# A minibinder against a HigA antidote protein

The surface this binder covers consists of short helices and their neighboring loops on a HigA family addiction module antidote protein from the Terrabacteria group. All structures and binding effects here are computed, not measured.

Target sequence: MSTERRLSPIHPGKILNEEFLVPMQVSQYRLAKEMGVDATRIHSIVKGKRAITAETALLLGRFFGNSPGFWMGLQSQYDLEVAQDRLSESYPIGTETDRSGWVQAG

Starting binder, 75 residues: PSEAKLRSIVLEVLGDSELAQEFLREAGGDAEAFQQLVFPEAYKRVKAIEPPTPHEQNALLEIVEEEAEKFLAAQ

Computed backbone of the complex, before any changes:
């Protein structure tokens, strides 16, 4: 009943690439140039190696015409799911340690 | 340019020992910082042949990541 039942956390960079860049035929280089950031930073985000910061979220919102909160929300959800997986590994459901304060009630 | 040509250009940049050592010093051991220095130089050399398509731009980023990581691991 650990994290094995849940899908792996989805990094917001995957959403950026698969739901925005690929369908719009916008290269990571082009996006970075329009945002005024290094292309390798966009690449690192797409590869799941770098978080979307508030500044990046504002620039993405400007480029795509959507809310910066959309991007911050994806990042926040990712961070939460990663933390939840880490806590579930430390305090598996149904062990003596599941009462330590980090394990979910259900 | 073909993927093989793109990779050869990246390897030329990494094989320029003065330039690669300068990039290593500037990056301070950080892999992403190193890539941030390698990619613009590789892109400049690709563009000098012919402007890369969006697909080729993405491929160049992948190649730079791959080859820079190998290079750093060999240091």

Each mutant carries one substitution in the binder and is compared with the running best, initially the starting design.

## Helices 3 and 4 on the target's face

Problem: True or false: Q to E at position 57 is predicted to outperform the starting design.

Solution: True, by a wide margin, and it becomes the running best. This helix 4 residue hydrogen-bonds to the target's S27 and rests against S27 and Y29 both before and after, while binder E65 stops packing against target K47. The contacts do not explain the gain, but the new negative charge may complement the target's nearby R30.

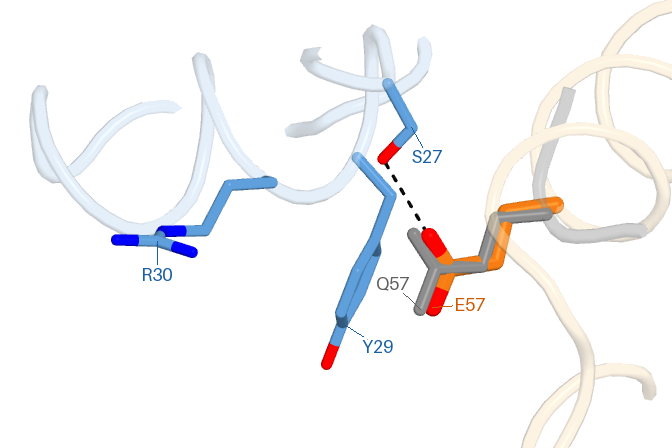
Q to E at position 57 beside S27, Y29 and R30, with the old side chain gray, the new one orange and target residues blue. In every panel, a dashed line is a polar contact in that particular model; the text goes by what most predictions agree on, which may be fewer bonds.

Problem: Which way does predicted affinity move with L to P at position 37?

Solution: Upward, and the substitution joins E57 in the running best. Neither side chain at this helix 3 position keeps contact with the target, but binder E32 gains a hydrogen bond to target S44. Proline tends to bend helices, so it may reposition its neighbors.

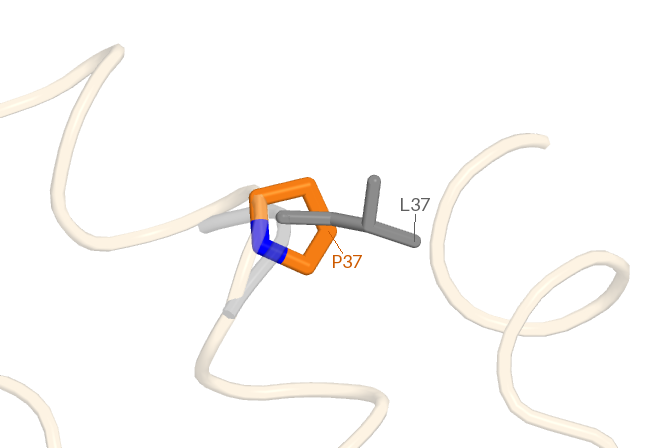
L to P at position 37, with no target residue near enough to draw.

Problem: Is E to K at position 65 expected to make the binder less effective?

Solution: Yes, much less. On helix 4, E65 hydrogen-bonds to the target's H43 and forms salt bridges with K47 and K49. The mutant has no reliable docked position, probably because its lysine repels those lysines.

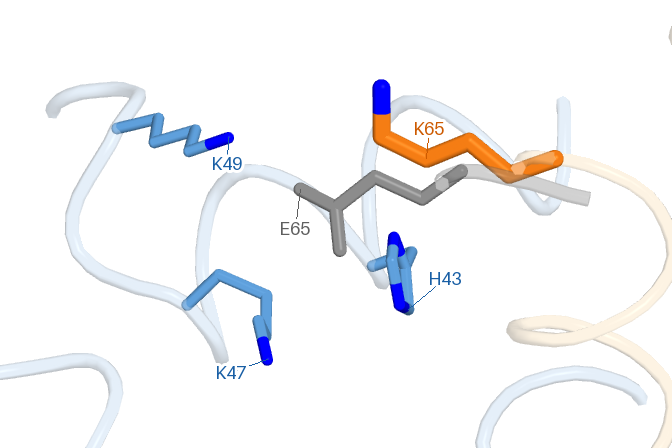
E to K at position 65, near target H43, K47 and K49.

Problem: Assume E to T at position 57. Is binding predicted to drop?

Solution: Yes, steeply. Threonine only grazes the target's S27 and Y29, and the hydrogen bond to S27 disappears. It likely lacks both the reach and the charge this site favors.

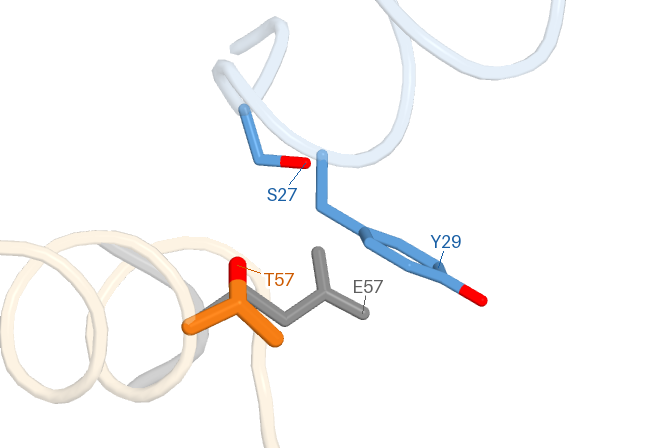
E to T at position 57, near target S27 and Y29.

Problem: True or false: L to F at position 61 boosts predicted affinity.

Solution: False; it falls sharply. On helix 4, L61 nestles among the target's Q28, A39, T40 and H43, and phenylalanine keeps all but T40. Binder E57 leaves S27 for hydrogen bonds to the backbone of Q28 and Y29. Binder E62 gains a hydrogen bond to H43, while E32 loses its bond to S44. The larger ring appears to shift the whole fit.

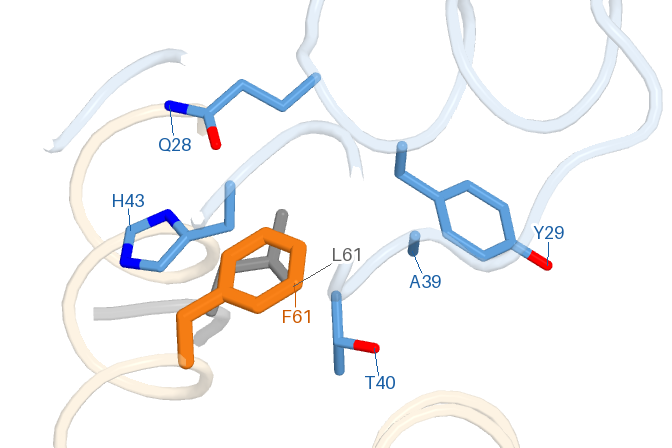
L to F at position 61, among target Q28, Y29, A39, T40 and H43.

Problem: True or false: Y to K at position 43 is predicted to beat the running best.

Solution: False, it falls far behind. The binder's Y43, on helix 3, lies against the target's Y29, whereas the lysine mutant finds no dependable pose. Losing the contact between aromatic side chains is a plausible cause, as is the added positive charge.

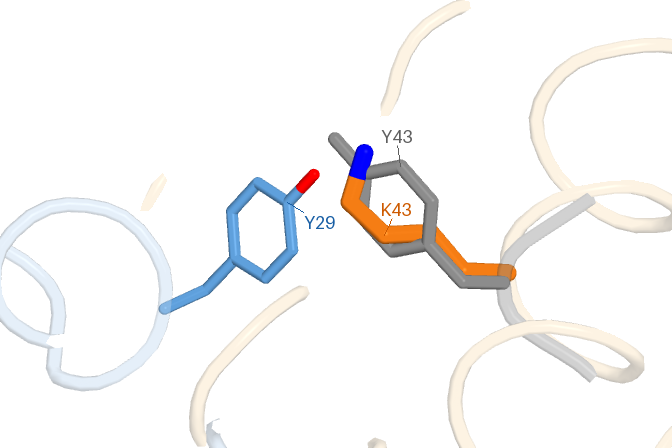
Y to K at position 43, beside target Y29.

## Helix 4 beside the target's S27 loop

Problem: Where does predicted affinity go with P to D at position 54?

Solution: Downward. Proline merely brushes the target's Q25 and S27. Aspartate settles against S27, but binder E57 no longer does. Proline's rigidity near the start of helix 4 may matter more than the new contact.

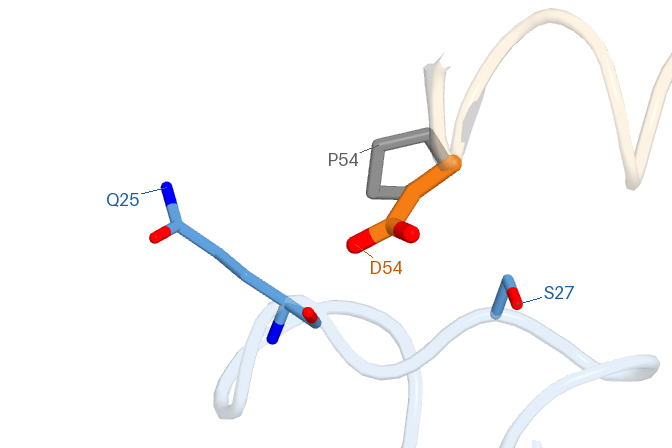
P to D at position 54, near target Q25 and S27.

Problem: Does E to Q at position 57 make the modelled binder less effective?

Solution: Yes, far less. Restoring the original glutamine preserves the hydrogen bond to target S27 and the packing against S27 and Y29. With shape and contacts so alike, charge is the likeliest difference.

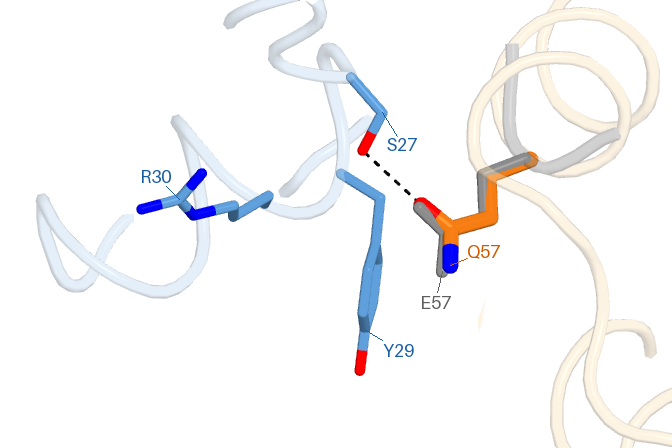
E to Q at position 57, near target S27, Y29 and R30.

Problem: Suppose E to A at position 57 is introduced. Is binding predicted to drop?

Solution: Yes, heavily. No trustworthy complex emerges. Alanine has no charge, cannot replace glutamate's hydrogen bond to target S27, and presumably covers little of Y29.

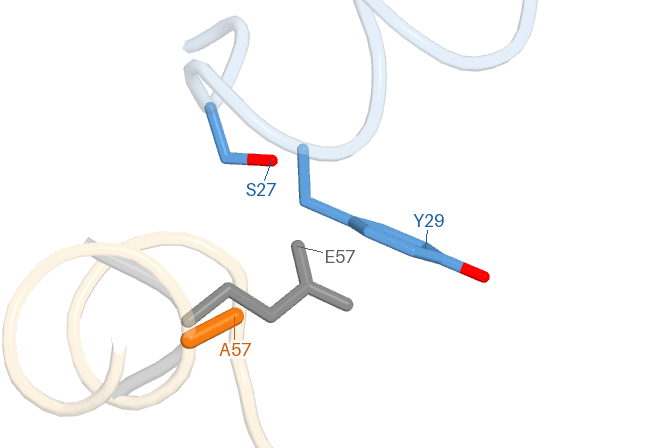
E to A at position 57, overlaid on the earlier design's pose, near target S27 and Y29.

Problem: True or false: N to A at position 58 raises expected affinity.

Solution: False; it goes far down. N58 sits against the target's S27 and Q28 and hydrogen-bonds to the Q28 backbone. Alanine holds no lasting contact, and binder E57 stops packing against S27. New packing of binder E32 on R50 and F39 on T40 does not compensate, suggesting that the asparagine anchors this end of the helix.

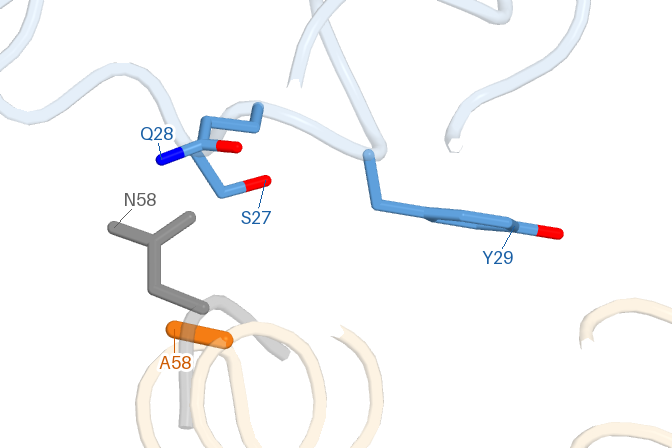
N to A at position 58, near target S27, Q28 and Y29.

Problem: True or false: E to Y at position 57 is predicted to outperform the running best.

Solution: False, it does much worse. Glutamate's contacts with target S27 and Y29 give way to an uncertain pose. Although tyrosine can hydrogen-bond, it is neutral and may be too bulky here.

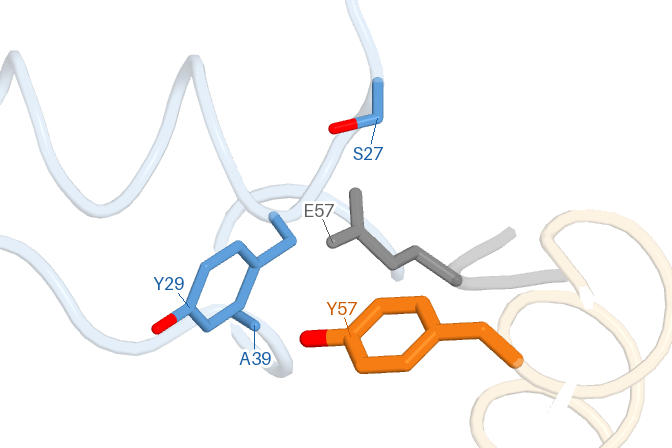
E to Y at position 57, near target S27, Y29 and A39.

Problem: Which direction does predicted affinity take with N to T at position 58?

Solution: Sharply downward. Threonine scarcely reaches the target's S27 and Q28, and the backbone hydrogen bond is gone. Polarity alone seems insufficient without the length and geometry of asparagine's amide.

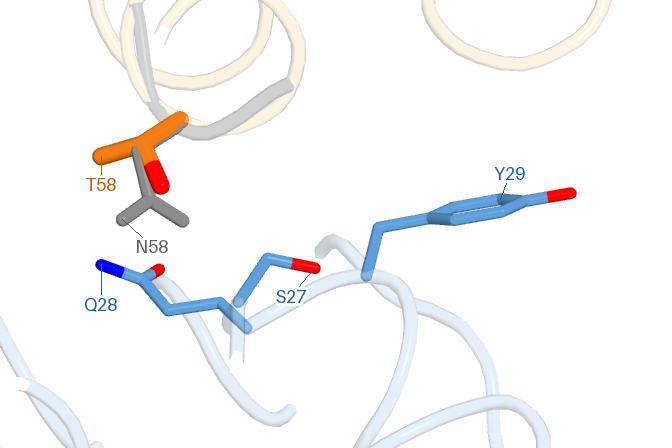
N to T at position 58, near target S27, Q28 and Y29.

Problem: Is E to W at position 57 expected to render the binder less effective?

Solution: Yes, greatly. Where glutamate fits against target S27 and Y29, tryptophan yields no convincing placement. Small, similar and large neutral side chains all fare badly, which points again to the negative charge.

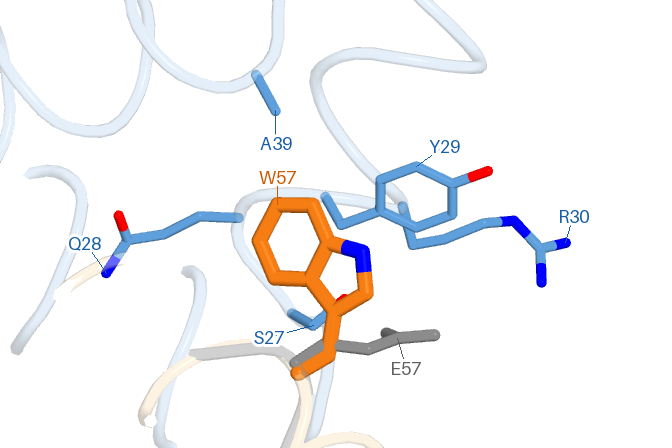
E to W at position 57, overlaid on the earlier design's pose, near target S27, Q28, Y29, R30 and A39.

Problem: Assume P to K at position 54. Is binding predicted to fall?

Solution: Yes, it falls. Lysine presses against the target's Q25 and S27, which proline only skims. Either charge adds contact here yet does worse, consistent with proline helping to shape the helix.

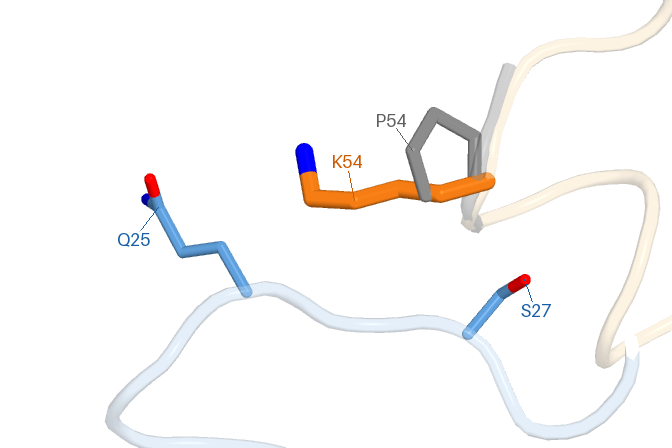
P to K at position 54, near target Q25 and S27.

## Helix 3 along the target's D38 to R50 stretch

Problem: True or false: Q to H at position 36 boosts predicted affinity.

Solution: False; it declines. Both side chains lean on the target's D38, but histidine trades glutamine's hydrogen bond to D38 for one to T40. The flexible amide may suit this spot better than a rigid ring.

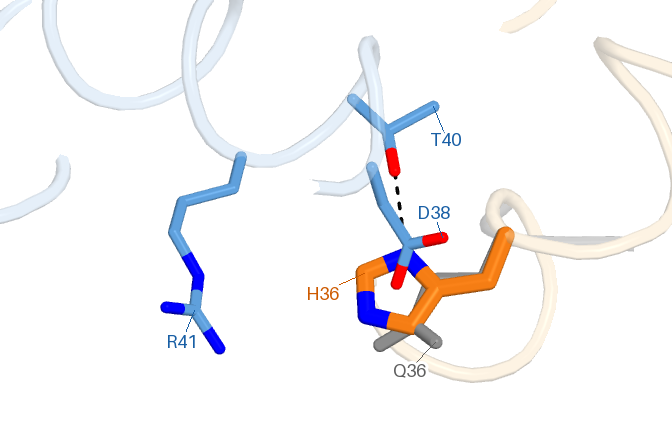
Q to H at position 36, near target D38, T40 and R41.

Problem: True or false: E to K at position 32 is predicted to surpass the running best.

Solution: False, it trails badly. E32 hydrogen-bonds to the target's S44 and forms a salt bridge with R50. Lysine keeps no stable contact and is probably repelled by R50 and nearby R41.

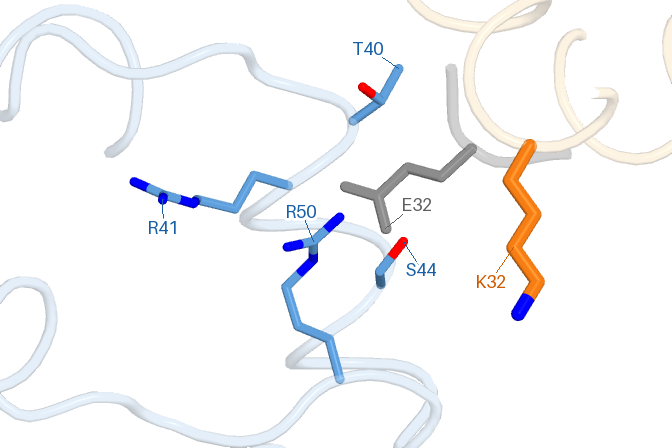
E to K at position 32, near target T40, R41, S44 and R50.

Problem: Which way does predicted affinity move with E to D at position 32?

Solution: It stays about level, and E32 is retained. The shorter aspartate also loses the links to target S44 and R50, at no clear cost. This suggests that charge matters more here than those particular bonds.

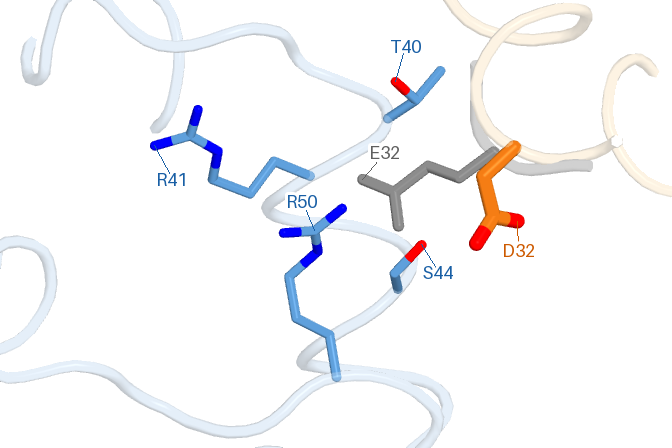
E to D at position 32, near target T40, R41, S44 and R50.

## The whole interface

The best design overall combines Q to E at position 57 with L to P at position 37. It has a confidently modelled interface and is predicted to bind far better than the start.

Final sequence: PSEAKLRSIVLEVLGDSELAQEFLREAGGDAEAFQQPVFPEAYKRVKAIEPPTPHEENALLEIVEEEAEKFLAAQ

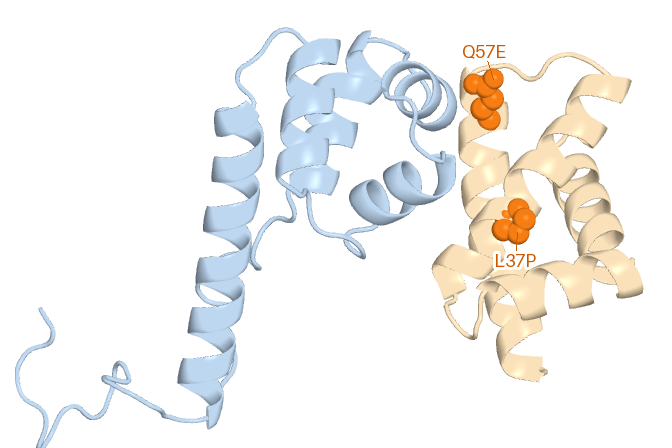
The final complex, with the target pale blue, the binder pale orange and the side chains that differ from the start as orange spheres.

The predictions favor a binder with acidic side chains facing the target's basic ones: glutamate at 57 beside S27, Y29 and R30, glutamate at 65 against H43, K47 and K49, and either acid at 32 near R50. Binder E62 and E69 also form salt bridges, with K47 and K49 respectively, though neither is varied here.

Between these charges, the models favor leucine at 61 in the hollow by A39 and T40, tyrosine at 43 against Y29, asparagine at 58 for the Q28 backbone, and glutamine at 36 for D38. The untested binder F39 also covers Y29 and A39. Proline is preferred at 37 and 54 despite little or no contact.

The substitutions to avoid, by these predictions, are lysine at 32, 43 or 65, neutral residues at 57, shorter side chains at 58, a bulky ring at 61, histidine at 36, and charged replacements at 54.